A glycine just past the end of a helix marks this site on 4-oxalocrotonate tautomerase from Spirochaetota. Having no side chain, it leaves its backbone accessible between the helical face and a short, largely nonpolar loop. The binder is an antibody Fv.

Target sequence: MPVIRISMAPTNAEVKKELIERVTAEAIAVTGVPAIEFTTFIEEYPYDNIGRAGMTMVDYRASLSK

Starting design: VH: EVHLQQSGPELVKPGASVKMSCKTSGYIPLGTAIHWMKQSHGKSLEWIGGIILKPVVITYNQKFKVRATLTVGRSSSTAYMDLRSLTSEDSAVYYCVRQDNLTEELTMVWGAGTTVTVSS VL: DIVLTQSPGSLTVSLGQRATISCRASESYTIFGYTFMHWYQQKPGQSPKLLIYRVSNLAFGIPARFNGSGSGTDFALTINPVEADDVATYFCQQFKNGHYTFGGGTKLEIK

Backbone model:
Amino acid sequence: MPVIRISMAPTNAEVKKELIERVTAEAIAVTGVPAIEFTTFIEEYPYDNIGRAGMTMVDYRASLSK
Amino acid sequence: EVHLQQSGPELVKPGASVKMSCKTSGYIPLGTAIHWMKQSHGKSLEWIGGIILKPVVITYNQKFKVRATLTVGRSSSTAYMDLRSLTSEDSAVYYCVRQDNLTEELTMVWGAGTTVTVSS
Amino acid sequence: DIVLTQSPGSLTVSLGQRATISCRASESYTIFGYTFMHWYQQKPGQSPKLLIYRVSNLAFGIPARFNGSGSGTDFALTINPVEADDVATYFCQQFKNGHYTFGGGTKLEIK
Repeated sequence: MPVIRISMAPTNAEVKKELIERVTAEAIAVTGVPAIEFTTFIEEYPYDNIGRAGMTMVDYRASLSK
Repeated sequence: EVHLQQSGPELVKPGASVKMSCKTSGYIPLGTAIHWMKQSHGKSLEWIGGIILKPVVITYNQKFKVRATLTVGRSSSTAYMDLRSLTSEDSAVYYCVRQDNLTEELTMVWGAGTTVTVSS
Repeated sequence: DIVLTQSPGSLTVSLGQRATISCRASESYTIFGYTFMHWYQQKPGQSPKLLIYRVSNLAFGIPARFNGSGSGTDFALTINPVEADDVATYFCQQFKNGHYTFGGGTKLEIK
């Protein structure tokens, strides 16, 4: 059972639905595996749980404003 | 029950283009594809390319990629193939094939074919 | 892409006998446990019809006298017993990395 994991910042359900559908369709086109075999996890992380350059994304984004 | 309706025969001159259509009936699940196959008289089949109908994903046989364009209409129920720069070697029957790929049970429903004749 | 070599090019059998058609792939291909080797029947003047999918699965409505087998690079379609309605050309087809290829075909005739 192929698994697709997408780690990202939170977004609305409509974007997540579209992402799941499009990523699955691309995977089907390449592999030929039936749609029912794909499980997709969208793993949302708040900015305090995402790091860049040793900073949280909250701190990283703040550093860019100045 | 799935039905495919292909556009009628085409008689064209070398260098011309043709645009063929393939209309499918019924519900269109995720991953449903229309494939285009070429069969010259008395020969085997060649796959030209395929298009997943919704959302749209297109894959081409590299042999045909320069001259073929696959599209789908706004309703997602009609697929098109535009084949350009035709030569006598393009005279063939062109089939569209609906592949439903939702579950492990594969279905492949073939259209009746569109005959293309390229004559000088 | 995978090159498929069918043999024989043509085959003549008596009614009630077994017919075996071979399809050899230039390389082995399996992804997530799937081997996408399919067999089609094309009667004169008609569109092809799916007989067997993924090596050995009967397509809907196909009688059990059709059987697919094989693994790796060597695959076969067996018809037993052969009936008059089986006069046709048979093609193997394989899928790899988004692309389909076909064998050259085997014409089955009844003597």

All structures and binding outcomes here are predictions, with no affinity measurements behind them. Numbering is sequential along each chain rather than by an antibody scheme. Binder residues carry VH or VL, and unprefixed residues belong to the target. Each variant is compared with the parent sequence, meaning the best design up to that point.

Variant 1 carries VL F36N, replacing a CDR-L1 phenylalanine that rests against Gly32. Predicted binding is improved, and this becomes the parent sequence. The asparagine hydrogen-bonds to the Gly32 backbone, as does VL Arg54, which also meets Pro34, while VL Ile31 gains contact with Val33. A smaller side chain may let its neighbors settle closer, and an amide suits exposed backbone.

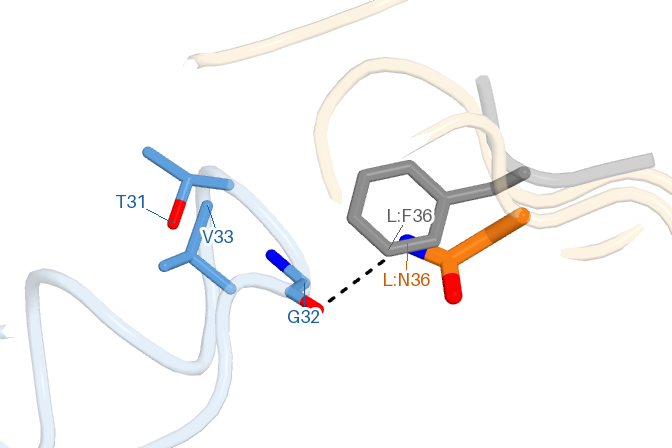
VL F36N beside target Thr31, Gly32 and Val33, with the old side chain gray, the new one orange and target residues blue. Throughout, dashed lines are the polar contacts of just the one model drawn; the text follows the consensus of the predictions, so the two can differ.

Variant 2 introduces VL F95N in CDR-L3, where the phenylalanine covers Val30, Thr31 and Gly32. It ranks lower and is discarded. The asparagine only grazes Thr31 and Gly32, VL Ile31 leaves Val33, and VL Asn36 shifts its hydrogen bond to the Thr31 backbone. A short amide probably cannot replace the ring's broad surface over the helix end.

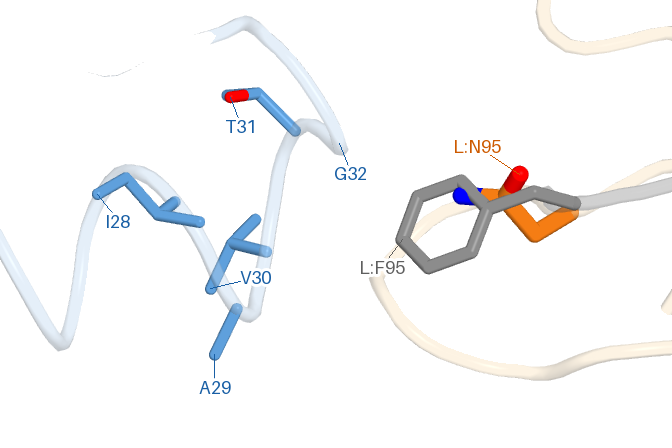
VL F95N with target residues Ile28 through Gly32.

Variant 3 combines VH V57Y and VL F95S. The CDR-H2 valine touches Ala25, Glu26 and Ala29, and the phenylalanine spans Val30 to Gly32. The pair is predicted to destabilize the complex substantially and is dropped. The tyrosine keeps Glu26 and Ala29 but misses Ala25, as VH Ile52 now does, and the serine has no persistent contact. Uncovering both the helix face and its end may explain the large penalty, though the edits' shares cannot be separated.

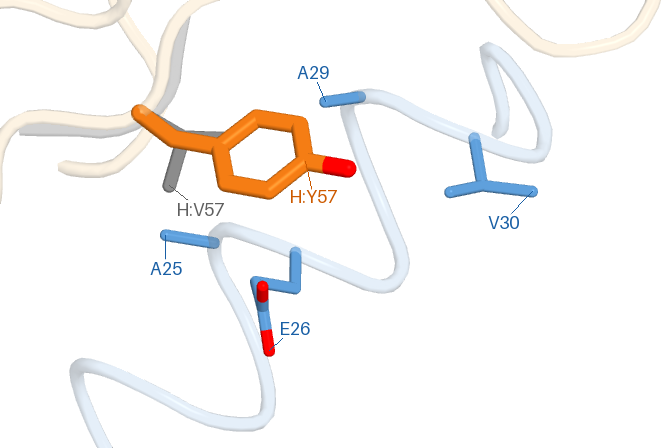
VH V57Y near target Ala25, Glu26, Ala29 and Val30.

In variant 4, VH I52F enlarges a CDR-H2 residue lying against Ala25 and Ala29. Predicted binding is essentially unchanged, so the parent sequence stays. The ring contacts Ile28 and Ala29, and VH Leu30 reaches Ala25, Ile28 and Ala35, but both VH Leu30 and VH Pro55 lose Glu21. Packing seems to be redistributed without net benefit.

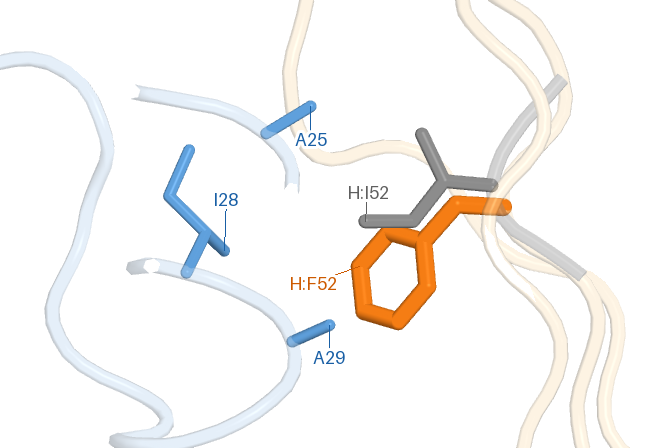
VH I52F alongside target Ala25, Ile28 and Ala29.

Variant 5 pairs VH G31Y with VH V57L. The CDR-H1 glycine scarcely reaches Ile28, while the valine sits on Ala25, Glu26 and Ala29. The calculation favors this variant, and both edits enter the parent sequence. The tyrosine lies across Glu21, Thr24, Ala25, Ile28 and Ala35, and the leucine retains Ala25 and Glu26. VH Asn101 trades its hydrogen bond to Gly32 for packing against Ile28, while VH Leu30 loses Thr24 and VH Ile52 loses Ala29. A ring spanning successive helical turns plausibly outweighs these losses, although this variant alone cannot apportion credit.

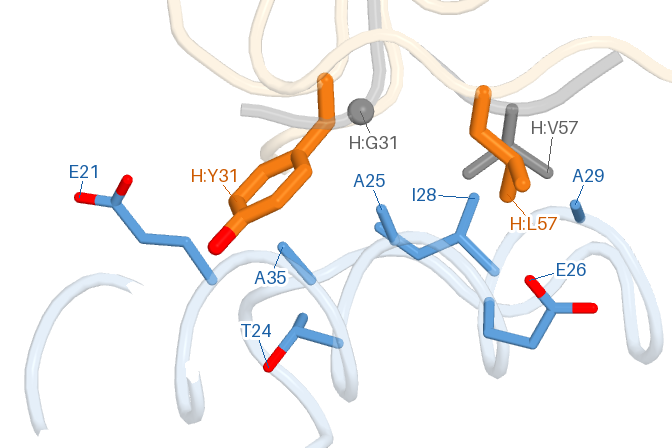
VH G31Y and VH V57L with target Glu21, Thr24, Ala25, Glu26, Ile28, Ala29 and Ala35.

Variant 6 makes two CDR-H2 edits, VH P55E and VH T59Y. The proline contacts Glu21, Arg22 and Ala25, whereas the threonine only brushes Ala29. Together they are predicted to weaken binding, and neither is kept. The tyrosine hydrogen-bonds to Glu26 and leans on Ala29, but the glutamate packs only against Ala25 and brings its negative charge near Glu21. Repulsion and the loss of the proline's fit may cost more than the tyrosine adds.

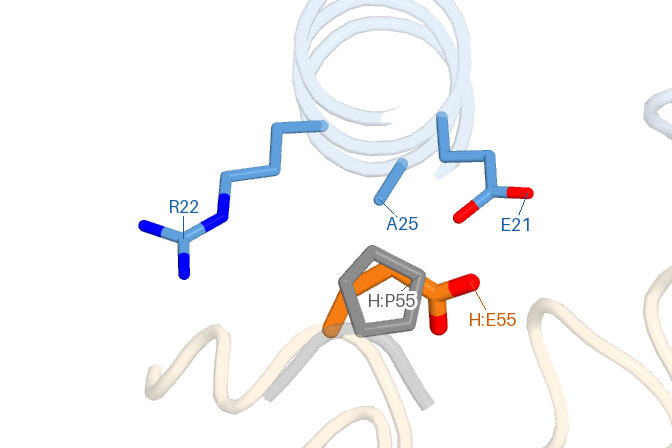
VH P55E next to target Glu21, Arg22 and Ala25.

Variant 7 places VH L102H in CDR-H3, where the leucine's backbone hydrogen-bonds to that of Ile36. It ranks about level with the parent sequence and is not adopted. Histidine makes the same bond, suggesting that the main chain matters more here than the side chain.

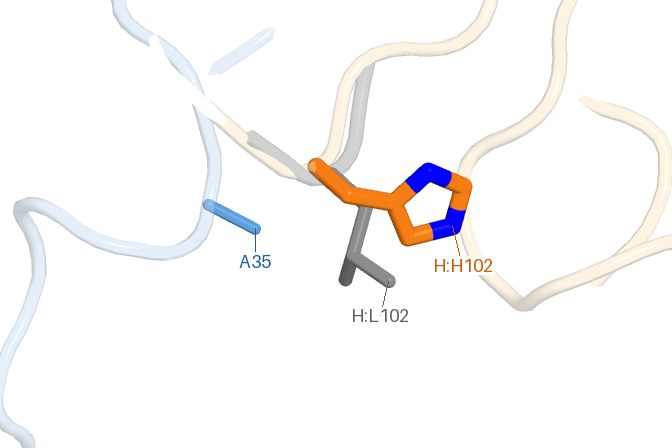
VH L102H shown with target Ala35.

Variant 8 is the reversion VH L57V, at a leucine touching Ala25 and Glu26. The calculation shows no clear preference, and leucine is retained. Valine touches the same residues, and VL Arg54 regains a hydrogen bond to the Gly32 backbone. Since undoing this edit makes little difference, the gain in variant 5 most likely comes from VH Tyr31.

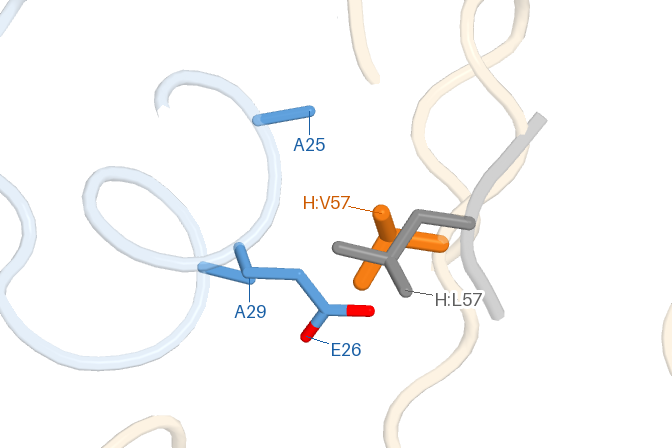
VH L57V beside target Ala25, Glu26 and Ala29.

Variant 9 joins VL R54S to VL F95N. In the parent sequence, the CDR-L2 arginine has only marginal contact with Gly32 and Pro34, and the phenylalanine covers Val30 to Gly32. Predicted binding is reduced, and the edits are set aside. The serine holds no lasting contact, the new asparagine merely skims Gly32, and VL Asn36 again switches to the Thr31 backbone, although VL Phe32 picks up Phe38. The resemblance to variant 2 suggests that the missing ring could account for the result, leaving the arginine's role unresolved.

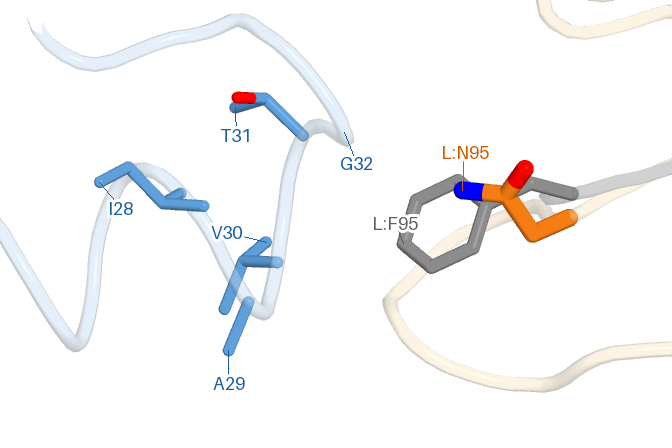
VL F95N and the target segment from Ile28 to Gly32.

In variant 10, VH Y31D replaces the tyrosine that contacts Glu21, Thr24, Ala25, Ile28 and Ala35. This variant ranks far lower, so the tyrosine stays. Aspartate reaches only Ile28. The likely cause is lost coverage of the helix, perhaps compounded by the cost of placing a charge against a nonpolar side chain.

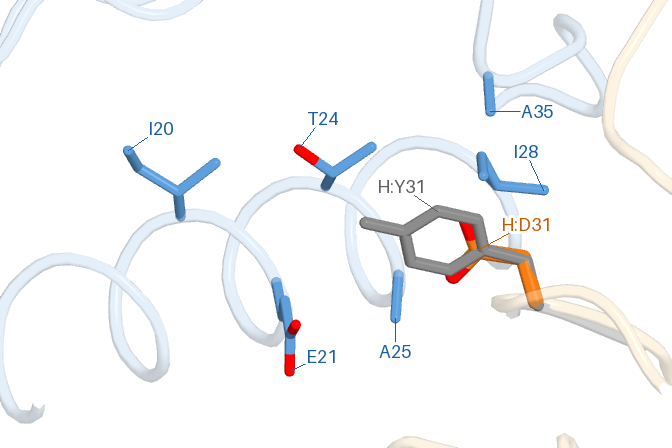
VH Y31D with target Ile20, Glu21, Thr24, Ala25, Ile28 and Ala35.

Variant 11 carries VH E104Q and VL F95Y. The CDR-H3 glutamate lies near the similarly charged Glu37, and the phenylalanine rests on Val30, Thr31 and Gly32. Predicted binding is about the same, and the parent sequence stands. The glutamine hydrogen-bonds to Glu37, while the tyrosine bonds to the Ala29 backbone and packs against Ala29 and Gly32. The new polar contacts may only offset the packing lost at Val30 and Thr31, or each edit may be nearly neutral.

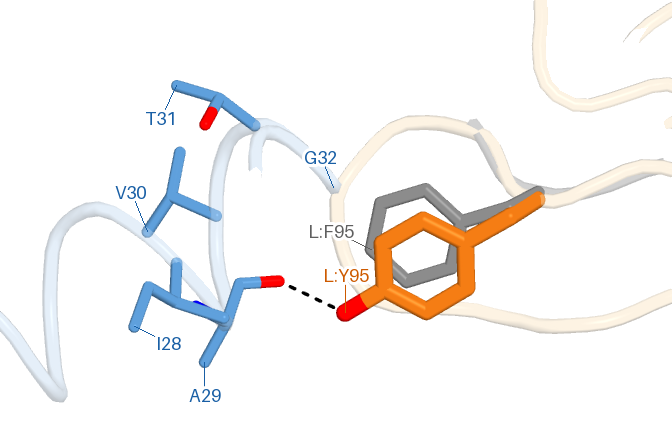
VL F95Y near target Ile28, Ala29, Val30, Thr31 and Gly32.

Variant 12 combines VH I52W, at an isoleucine now touching Ala25, with VL N36D, at the asparagine bonded to the Gly32 backbone. It is disfavored by the calculation and is not carried forward. The tryptophan contacts Ala29 instead, and the aspartate hardly engages Thr31 or Gly32, though VL Arg54 bonds to the Gly32 backbone. Unlike asparagine, a charged aspartate side chain cannot donate a hydrogen bond to a carbonyl. That may explain the result, but the bulky tryptophan could also contribute.

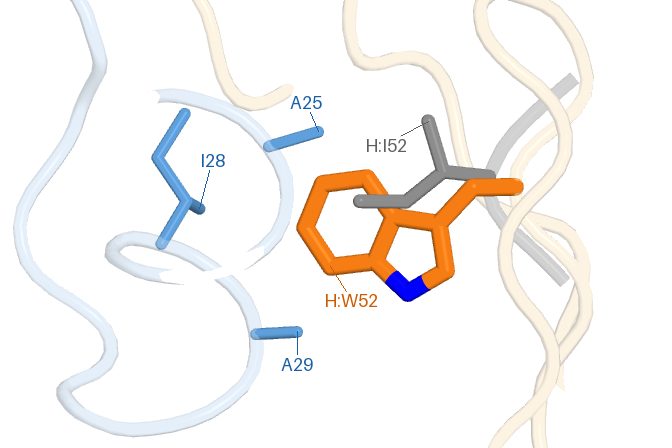
VH I52W beside target Ala25, Ile28 and Ala29.

Variant 13 couples VH I52W with VL F95S, altering the residues that contact Ala25 and Val30 to Gly32, respectively. The combination is predicted to destabilize the complex and is dropped. The tryptophan meets Ile28 and Ala29, the serine finds no stable partner, and VH Pro55 loses Glu21. Added contacts from VL Asn36 and VL Arg54 around Gly32 apparently do not compensate. Loss of the VL Phe95 ring is again a plausible cause, though it is not isolated here.

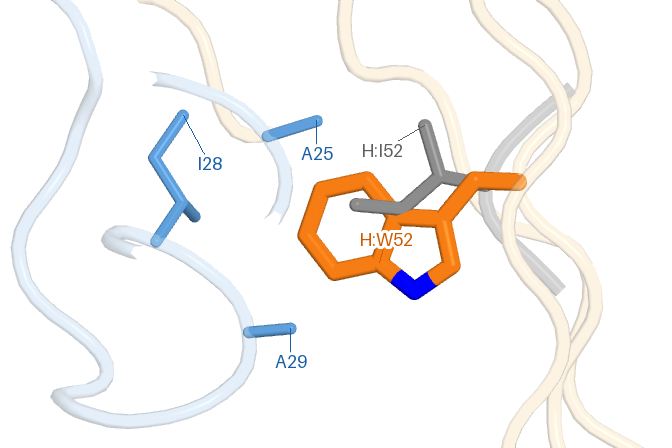
VH I52W with Ala25, Ile28 and Ala29 of the target.

Variant 14 contains VH L102N and VL N36I, at residues that hydrogen-bond to the backbones of Ile36 and Gly32, respectively. Its rank is essentially unchanged, and neither edit is adopted. VH Asn102 preserves the main-chain bond, and the isoleucine packs against Gly32. VL Tyr29 gains a bond to the Thr31 backbone, and VL Phe32 reaches Phe38. The VL Asn36 hydrogen bond thus appears replaceable, so the benefit in variant 1 may owe something to side-chain size.

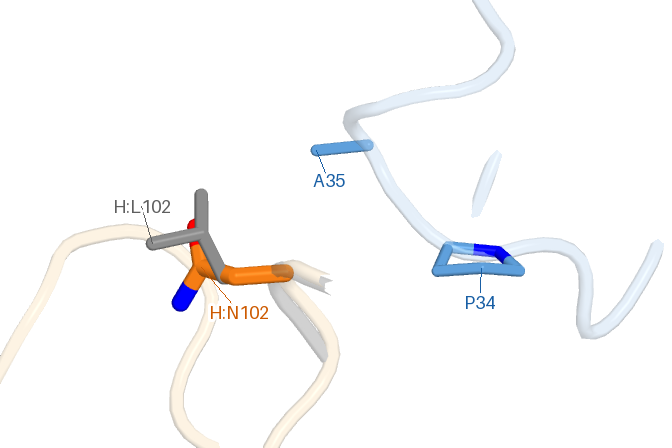
VH L102N near target Pro34 and Ala35.

Variant 15 brings together VH Y31I and VH T103Q. The tyrosine covers the helix face from Glu21 to Ile28, plus Ala35, while the CDR-H3 threonine lightly touches Pro34 and Ile36. Predicted binding is greatly reduced, and the parent sequence is kept. The glutamine is just as peripheral as the threonine, and the isoleucine retains only Ala25 and Ile28. VH Asn101 leaves Ile28, although it and VL Arg54 gain bonds to the Gly32 backbone. Read with variant 10, this suggests that hydrophobicity alone cannot replace the tyrosine's reach, though an effect of the glutamine is not excluded.

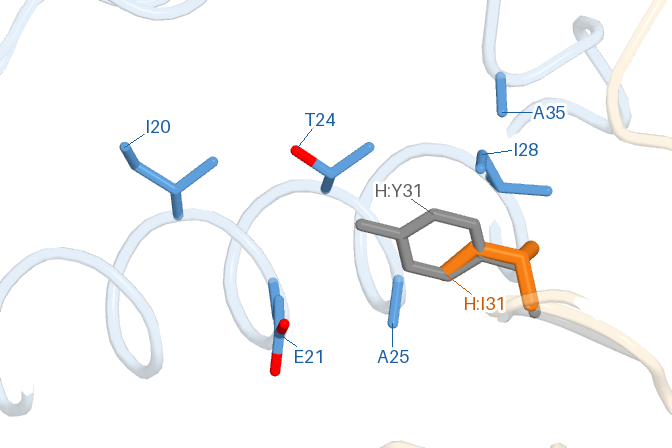
VH Y31I among target Ile20, Glu21, Thr24, Ala25, Ile28 and Ala35.

The best design overall is variant 5, which carries VL F36N, VH G31Y and VH V57L. It ranks far higher than the starting design, and its interface is predicted with moderate confidence.

Final design: VH: EVHLQQSGPELVKPGASVKMSCKTSGYIPLYTAIHWMKQSHGKSLEWIGGIILKPVLITYNQKFKVRATLTVGRSSSTAYMDLRSLTSEDSAVYYCVRQDNLTEELTMVWGAGTTVTVSS VL: DIVLTQSPGSLTVSLGQRATISCRASESYTIFGYTNMHWYQQKPGQSPKLLIYRVSNLAFGIPARFNGSGSGTDFALTINPVEADDVATYFCQQFKNGHYTFGGGTKLEIK

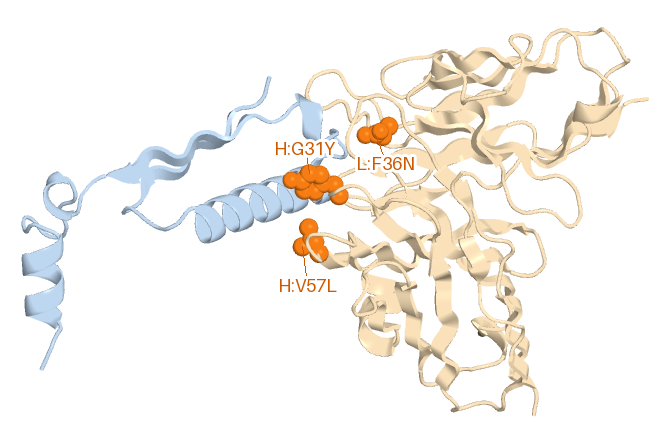
The whole final complex, with the target pale blue, the binder pale orange and side chains that differ from the start as orange spheres.

For this target, the predictions favor two aromatic anchors: VH Tyr31 across the helix face around Thr24, Ala25 and Ile28, and VL Phe95 over Val30 to Gly32, where tyrosine also appears tolerated. Beside Gly32, they favor a compact, uncharged residue at VL position 36, with asparagine preferred to phenylalanine and isoleucine a possible alternative. Around this core, VH Pro55 contacts the helix, and VL Ile31, VL Phe32 and VL Tyr34 gather around Val33, with the tyrosine hydrogen-bonding to Glu37. The main chains of VH Asn101, VH Leu102 and VL Gly98 pair with target backbone.

There is latitude for valine or leucine at VH position 57, isoleucine or phenylalanine at VH position 52, and several side chains at VH position 102. The calculations argue against shrinking either anchor and, less certainly because the edits come in pairs, against acidic residues facing Glu21 or the Gly32 backbone and tryptophan at VH position 52. Broad coverage of the helix and its end tracks predicted binding better than added hydrogen bonds do.